Scientist: The target is a thioredoxin family protein from an unclassified Algoriphagus: MSTLPKTKVKILHSSCCSIFPPIREQVERVAAGKNIQVEVEELSEMKDTMLYGALRFPSLVIHGKVYSYDEYAEDEKLVALLK

The starting nanobody, numbered sequentially along its chain, is: QVQLQESGGGLVQAGGSLRLSCAASGNISSIKASGWYRQAPGKERELVAGITSNGYTGYADSVKGRFTISRDNAKNTVYLQMNSLKPEDTAVYYCAVGLRYELDIGDPGLYWGQGTQVTVSS

Structure prediction before any mutation:
Amino acid sequence: MSTLPKTKVKILHSSCCSIFPPIREQVERVAAGKNIQVEVEELSEMKDTMLYGALRFPSLVIHGKVYSYDEYAEDEKLVALLK
Amino acid sequence: QVQLQESGGGLVQAGGSLRLSCAASGNISSIKASGWYRQAPGKERELVAGITSNGYTGYADSVKGRFTISRDNAKNTVYLQMNSLKPEDTAVYYCAVGLRYELDIGDPGLYWGQGTQVTVSS
């Protein structure tokens, strides 16, 4: 039985700060609006975030590429990364 | 350069309410996040609530359901409505704004208000 592929999303926060902004909730909402399946992981420890080479926070890892949340914070821009 | 003016603190009985205001002026078009930290005596400053320029809100677990952050874009003012106040909410409350979507206390780029005392008596 095949299932629809899930888009894996990692949300990278600076080490203090996972309560804000609520990027997981935004990702899940915009994905659902386009019937996109997502699997979301949030990372804030330096050992984890350094693995992806992120220089700015918050950042997103989607399809193996790192994006600054600053550039993609609007819903339409964010959902375009998930497709 | 962003200037912040806070208001709305004071003394209130447990169970009461207060509304804090933080008016921003100056180069405000670059602000990505606004919010409130608080610091009780002997404690570290903690993020209480934040709102992004695109309208997403987040809250510390200790205040969820009791505090509401909102923004009036016409006045460039952020509000913290604090309901069902407890003595544990007693602290100096600081407005913070940032040019990034996080309000990281370690970010030297944050702008801070002067702080306003909230005292909740039992």
């Amino acid at each position: 039985m095949s299932t629809l592929p899930k888009t894996k999303v990692k949300i990278l926060h600076s080490s203090c700060c996972s309560i804000f902004p609520p990027i997981r909730e935004q990702v899940e909402r915009v994905a659902a609006g386009k019937n996109i399946q997502v699997e979301v992981e949030e990372l804030s420890e330096m050992k984890d975030t350094m693995l992806y080479g992120a220089l700015r926070f918050p950042s997103l890892v989607i399809h193996g590429k790192v994006y600054s949340y600053d550039e993609y914070a609007e819903d339409e821009k964010l959902v375009a990364l998930l497709k | 350069q962003v200037q912040l003016q806070e208001s709305g603190g004071g003394l209130v009985q447990a169970g009461g309410s207060l509304r804090l205001s933080c008016a921003a002026s100056g180069n405000i078009s670059s602000i990505k996040a606004s919010g409130w930290y608080r610091q009780a005596p002997g404690k570290e400053r903690e993020l209480v609530a934040g709102i992004t320029s695109n309208g997403y809100t987040g809250y510390a677990d200790s205040v969820k359901g009791r505090f509401t952050i909102s923004r009036d874009n016409a006045k460039n003012t952020v509000y913290l409505q604090m309901n069902s106040l407890k003595p544990e909410d007693t602290a100096v409350y600081y407005c913070a704004v940032g040019l990034r979507y996080e309000l990281d206390i370690g970010d030297p780029g944050l702008y801070w208000g002067q702080g306003t005392q909230v005292t909740v008596s039992s």

Colleague: All structures and binding effects here are inferred by computation, not measured.

Scientist: The first trial is Gly58→Asn in the binder's CDR2, where the glycine grazes target Ile19 and Phe20. What happens?

Colleague: It scores below the starting design, which remains the incumbent. No reliable binding arrangement emerges, perhaps because a polar side chain is unwelcome beside those hydrophobic residues.

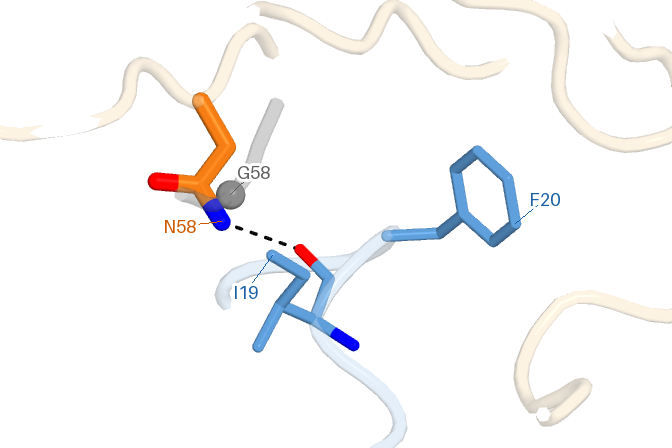
Gly58→Asn near target Ile19 and Phe20, with the old side chain gray, the new one orange and target residues blue. Here and below, any dashes link polar atoms that lie close in one sampled model; only those that persist from model to model count as bonds in the text.

Scientist: What about Glu102→Phe in CDR3? The glutamate hydrogen-bonds to target Ser14 and rests against Phe57 and Pro58.

Colleague: It is far superior by the score and becomes the incumbent. The ring meets target Pro21, Pro58 and Asp70. This largely nonpolar patch probably suits an aromatic group better than a charge that is costly to strip of water.

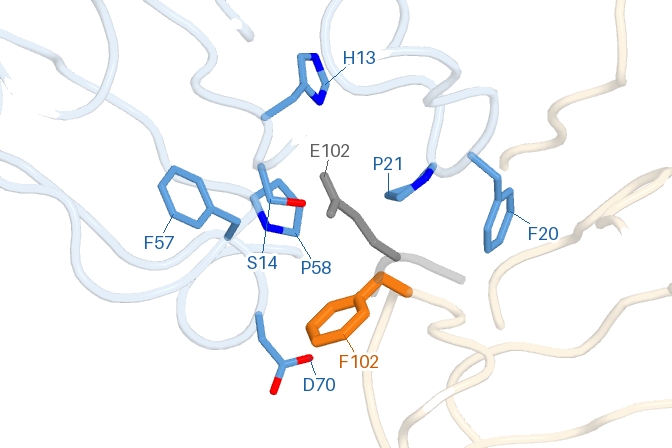
Glu102→Phe with target Ser14, Pro21, Phe57, Pro58 and Asp70.

Scientist: How does Gly50→Glu fare, at a CDR2 position just brushing target Phe20?

Colleague: It is predicted to be strongly deleterious, with no dependable model of the complex. The substitution likely forces bulk and charge against the target's ring.

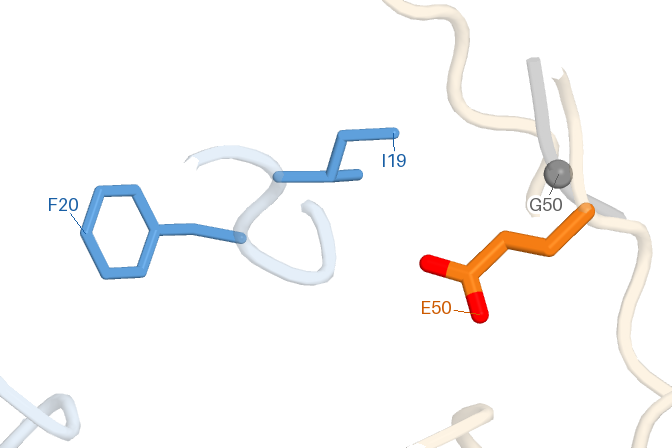
Gly50→Glu beside target Ile19 and Phe20.

Scientist: Thr57 in CDR2 makes only glancing contact with target Phe20, Pro22 and Glu25. What does Thr57→Leu do?

Colleague: It scores below the incumbent. Leucine keeps the same faint contacts, binder Tyr101 gains packing on target Glu74, and binder Arg100 no longer lies near the like-charged target Arg56. None of that explains the decline.

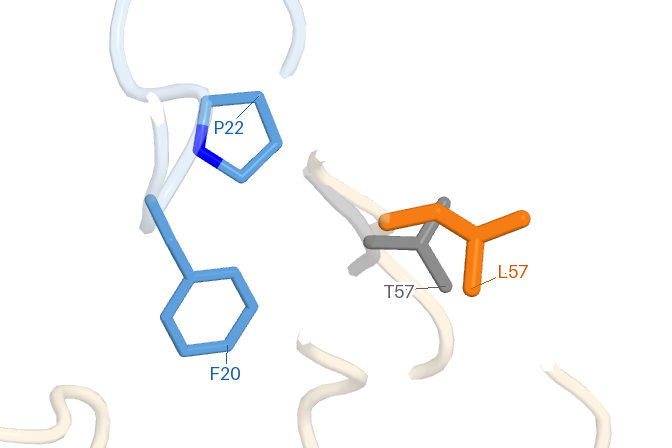
Thr57→Leu near target Phe20 and Pro22.

Scientist: And Tyr56→Asn? This CDR2 tyrosine lies against target Pro22, Gln26, Arg29 and Asp75, and hydrogen-bonds to that aspartate.

Colleague: The variant is far inferior by the score, and its placement is uncertain. Asparagine is presumably too short to cover that surface and reach the aspartate.

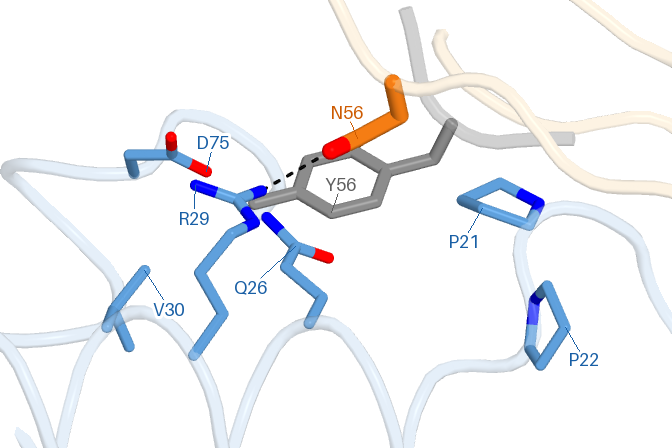
Tyr56→Asn with target Pro22, Gln26, Arg29 and Asp75.

Scientist: In CDR1, Ala33 sits against target Phe20. What comes of Ala33→Lys?

Colleague: It scores far below the incumbent and yields no convincing complex. A methyl group seems to fit where a long, charged chain would crowd the ring.

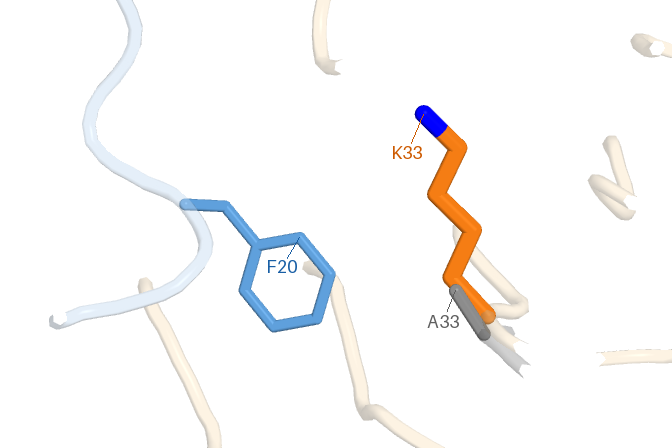
Ala33→Lys beside target Phe20.

Scientist: Tyr101 in CDR3 contacts target Tyr69 and Ala73, while its backbone hydrogen-bonds to Asp70. How does Tyr101→Arg do?

Colleague: It is predicted to be strongly deleterious, leaving the binding mode unresolved. Despite the target's nearby acidic residues, this spot may need nonpolar packing more than a positive charge.

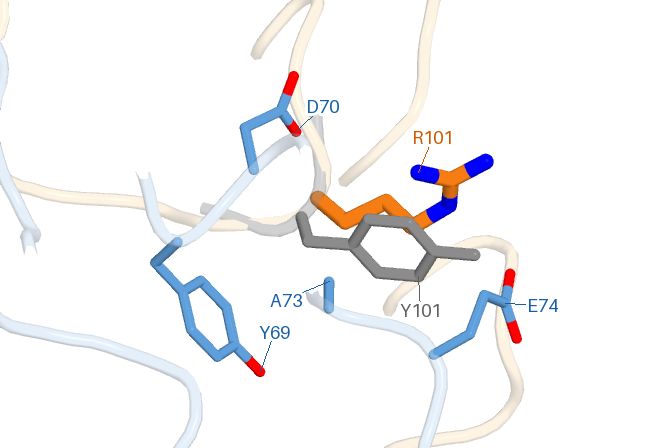
Tyr101→Arg with target Tyr69, Asp70, Ala73 and Glu74.

Scientist: What about Gly50→Asp, again at the glycine that skims target Phe20?

Colleague: It is far inferior by the score, with no trustworthy arrangement. Shortening the acid does not help, though these two substitutions cannot separate the cost of size from that of charge.

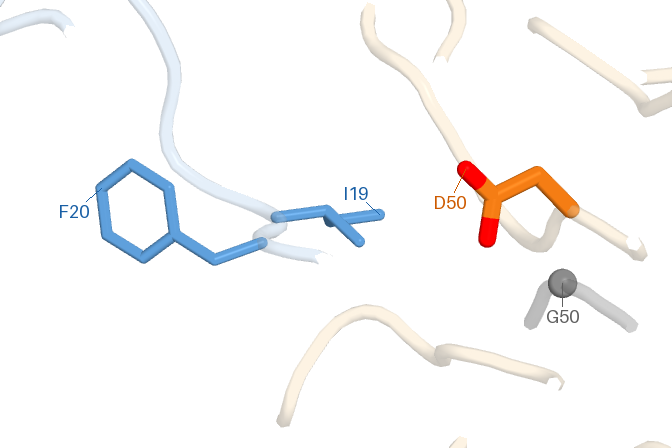
Gly50→Asp beside target Ile19 and Phe20.

Scientist: Thr52 in CDR2 presses on target Phe20. What is the effect of Thr52→Gly?

Colleague: It scores above the incumbent and takes its place, keeping Phe102. Glycine only grazes target Phe20, but binder Asn54 gains a hydrogen bond to target Tyr69, and binder Arg100 packs against target Arg56 and bonds to the backbone of Phe57. Binder Leu47 loses contact with target Phe20, as does binder Phe102 with target Pro21 and Asp70. Removing the side chain may let the loops settle more favorably.

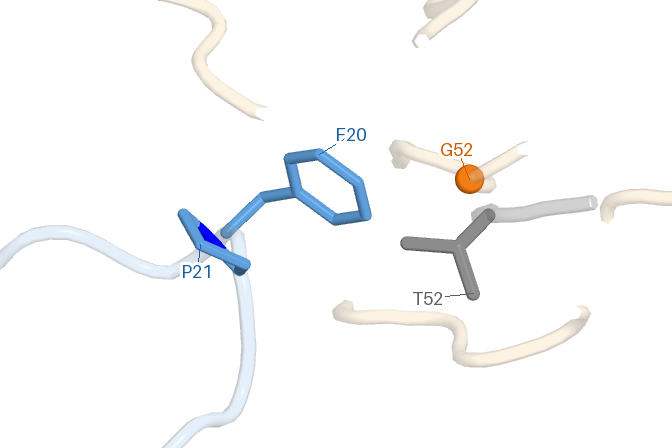
Thr52→Gly with target Phe20 and Pro21.

Scientist: Binder Asn54, in CDR2, now hydrogen-bonds to target Tyr69 and the backbone of Ala73. What does Asn54→Arg give?

Colleague: It scores far below the incumbent. Arginine forms a salt bridge with target Asp75, but both hydrogen bonds disappear, and binder Arg100 loses its hold on target Arg56 and Phe57. The new ion pair apparently cannot replace a short amide's precise fit.

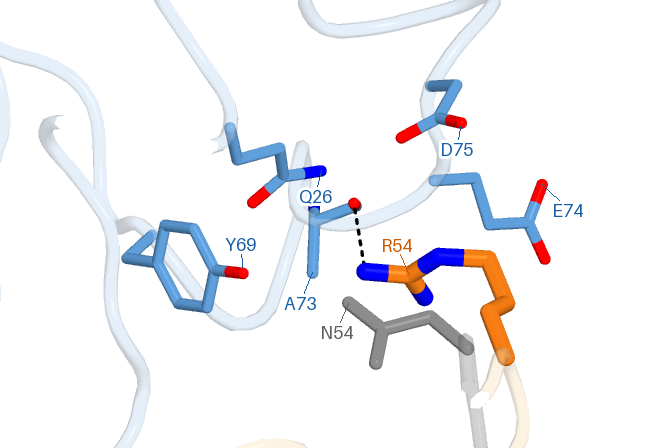
Asn54→Arg with target Tyr69, Ala73 and Asp75.

Scientist: And Tyr101→Met? The tyrosine currently packs against target Tyr69, Asp70 and Ala73, bonding to Glu74 and, through its own backbone, to Asp70.

Colleague: It is predicted to be about neutral, so the incumbent stays. Methionine retains the backbone bond and the packing on target Tyr69 and Ala73. Binder Lys32 gains a salt bridge to target Asp70, while binder Arg100 loses its own, along with its packing on target Arg56. Long, nonpolar bulk seems sufficient here, though the new bridge may offset some loss.

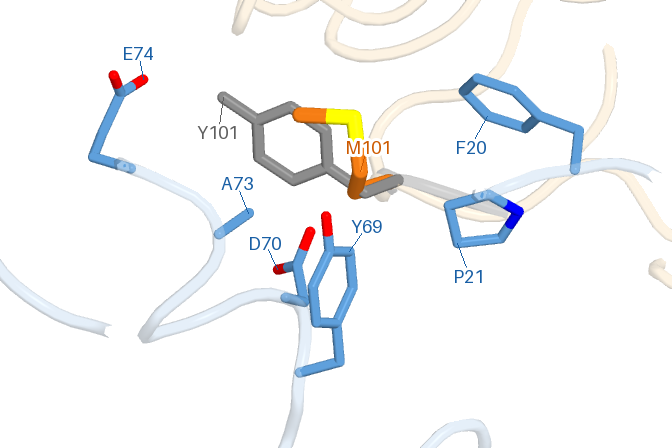
Tyr101→Met with target Tyr69, Asp70, Ala73 and Glu74.

Scientist: Tyr56→Phe removes just the hydroxyl from the residue spanning target Pro22, Gln26, Arg29 and Asp75. What follows?

Colleague: It is far inferior by the score. The ring still covers the first three, but the contact and hydrogen bond with target Asp75 vanish, as does the bond from binder Asn54 to target Tyr69. The hydroxyl appears to anchor this part of CDR2.

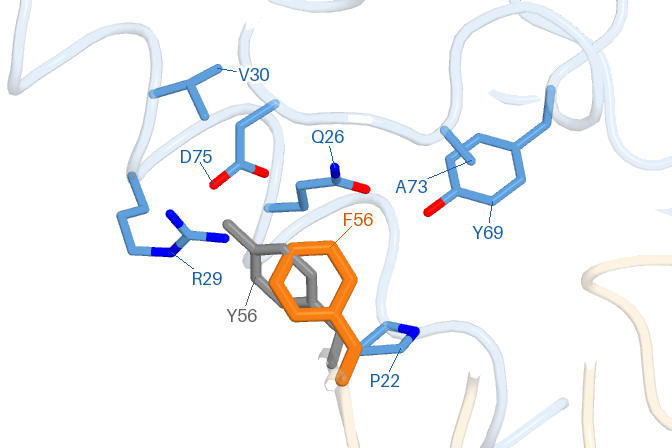
Tyr56→Phe with target Pro22, Gln26, Arg29, Tyr69 and Asp75.

Scientist: How about Gly52→Glu, where the binder now touches target Phe20 only lightly?

Colleague: It is predicted to be strongly deleterious, and no credible complex emerges. Glutamate probably fills the space that glycine frees and adds a charge beside a hydrophobic ring.

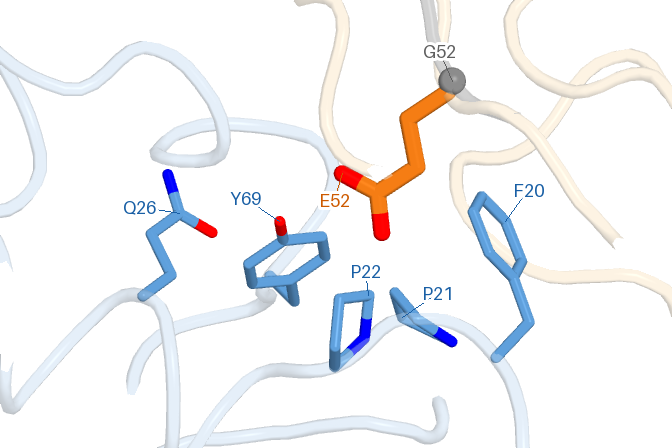
Gly52→Glu overlaid on the incumbent's pose, with target Phe20, Pro21 and Pro22.

Scientist: Binder Phe102 now leans on target Pro58. What happens with Phe102→Glu, which restores the original residue?

Colleague: It scores far below the incumbent. Glutamate regains its hydrogen bond to target Ser14 and still touches Pro58, while binder Tyr101 loses its bond to target Glu74. The ring is thus favored with either threonine or glycine at binder position 52, which suggests that nonpolar packing outweighs the serine bond.

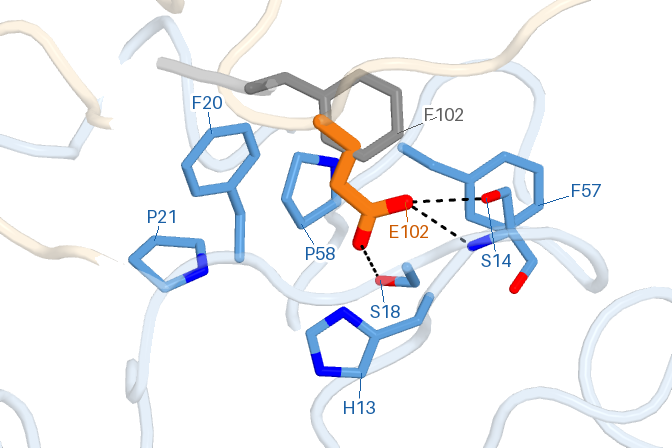
Phe102→Glu with target Ser14, Phe57 and Pro58.

Scientist: What does Gly52→Tyr do at that faint contact with target Phe20?

Colleague: It is far inferior by the score. Tyrosine reaches target Pro21, but binder Ala33 and Leu103 both lose their packing on target Phe20. With threonine, glutamate and tyrosine all trailing glycine, space seems to be what matters here.

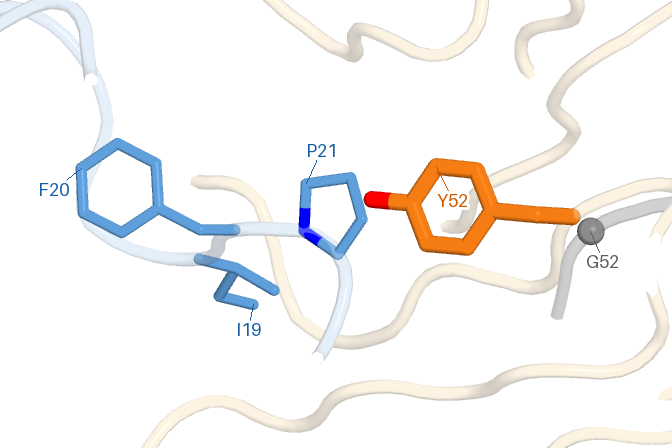
Gly52→Tyr with target Ile19, Phe20 and Pro21.

Scientist: And Tyr101→Thr, replacing the ring that meets target Tyr69, Asp70, Ala73 and Glu74?

Colleague: It is predicted to be strongly deleterious, with no well-defined binding mode. Threonine likely lacks the reach of tyrosine and methionine, while arginine has the length but carries a charge.

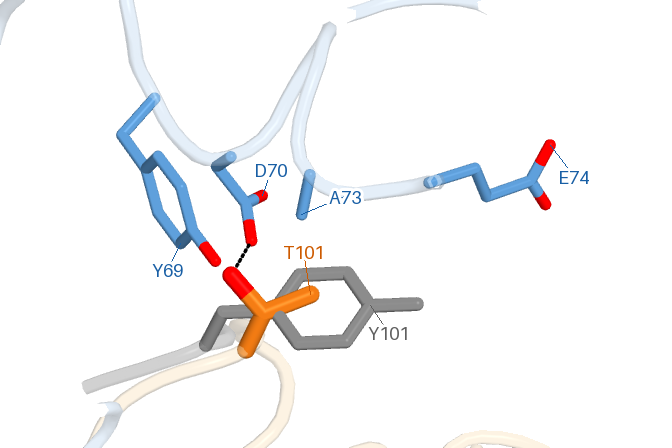
Tyr101→Thr with target Tyr69, Asp70, Ala73 and Glu74.

Scientist: Leu103 in CDR3 nestles against target Phe20. How does Leu103→Tyr fare?

Colleague: It scores far below the incumbent and cannot be placed reliably. A larger, rigid ring with a polar tip may not fit where leucine does.

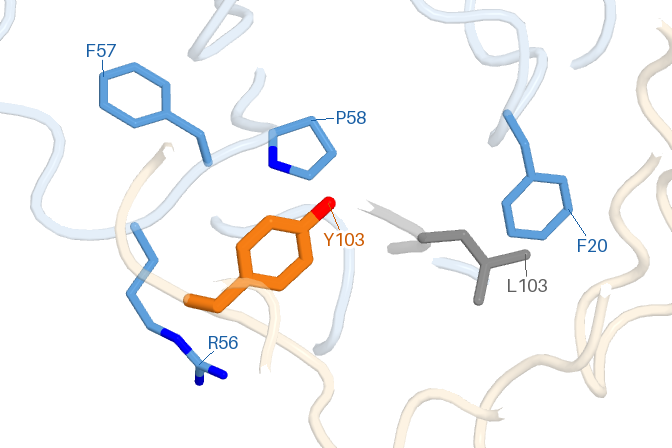
Leu103→Tyr overlaid on the incumbent's pose, with target Phe20, Arg56, Phe57 and Pro58.

Scientist: Which design is best overall?

Colleague: The one carrying Thr52→Gly/Glu102→Phe, which scores far above the start and has a confidently predicted interface: QVQLQESGGGLVQAGGSLRLSCAASGNISSIKASGWYRQAPGKERELVAGIGSNGYTGYADSVKGRFTISRDNAKNTVYLQMNSLKPEDTAVYYCAVGLRYFLDIGDPGLYWGQGTQVTVSS

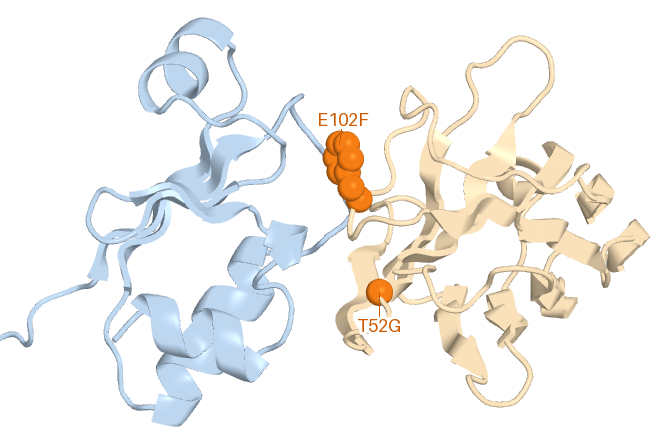
The whole final complex, with the target pale blue, the binder pale orange and side chains that differ from the start as orange spheres.

Scientist: What does this target want from a binder?

Colleague: The predictions favor a close, nonpolar fit around target Phe20, with binder Ala33 and Leu103 against the ring and glycines at 50, 52 and 58 leaving room. Every larger replacement tried at those positions scores lower.

In CDR3, they favor phenylalanine over glutamate at 102, against target Pro58, and a long, uncharged side chain at 101, tyrosine or methionine, against target Tyr69 and Ala73. In CDR2, they favor Tyr56, whose hydroxyl reaches target Asp75, Asn54 for its bonds to target Tyr69 and Ala73, and threonine over leucine at 57. Binder Leu47 on target Ile19, and binder Arg100 bonding to target Phe57 and Asp70, also form part of the modelled interface, though neither is varied.

The predictions argue against adding bulk or charge around target Phe20, and against trading well-placed hydrogen bonds or packing for arginine simply because an acidic target residue is nearby.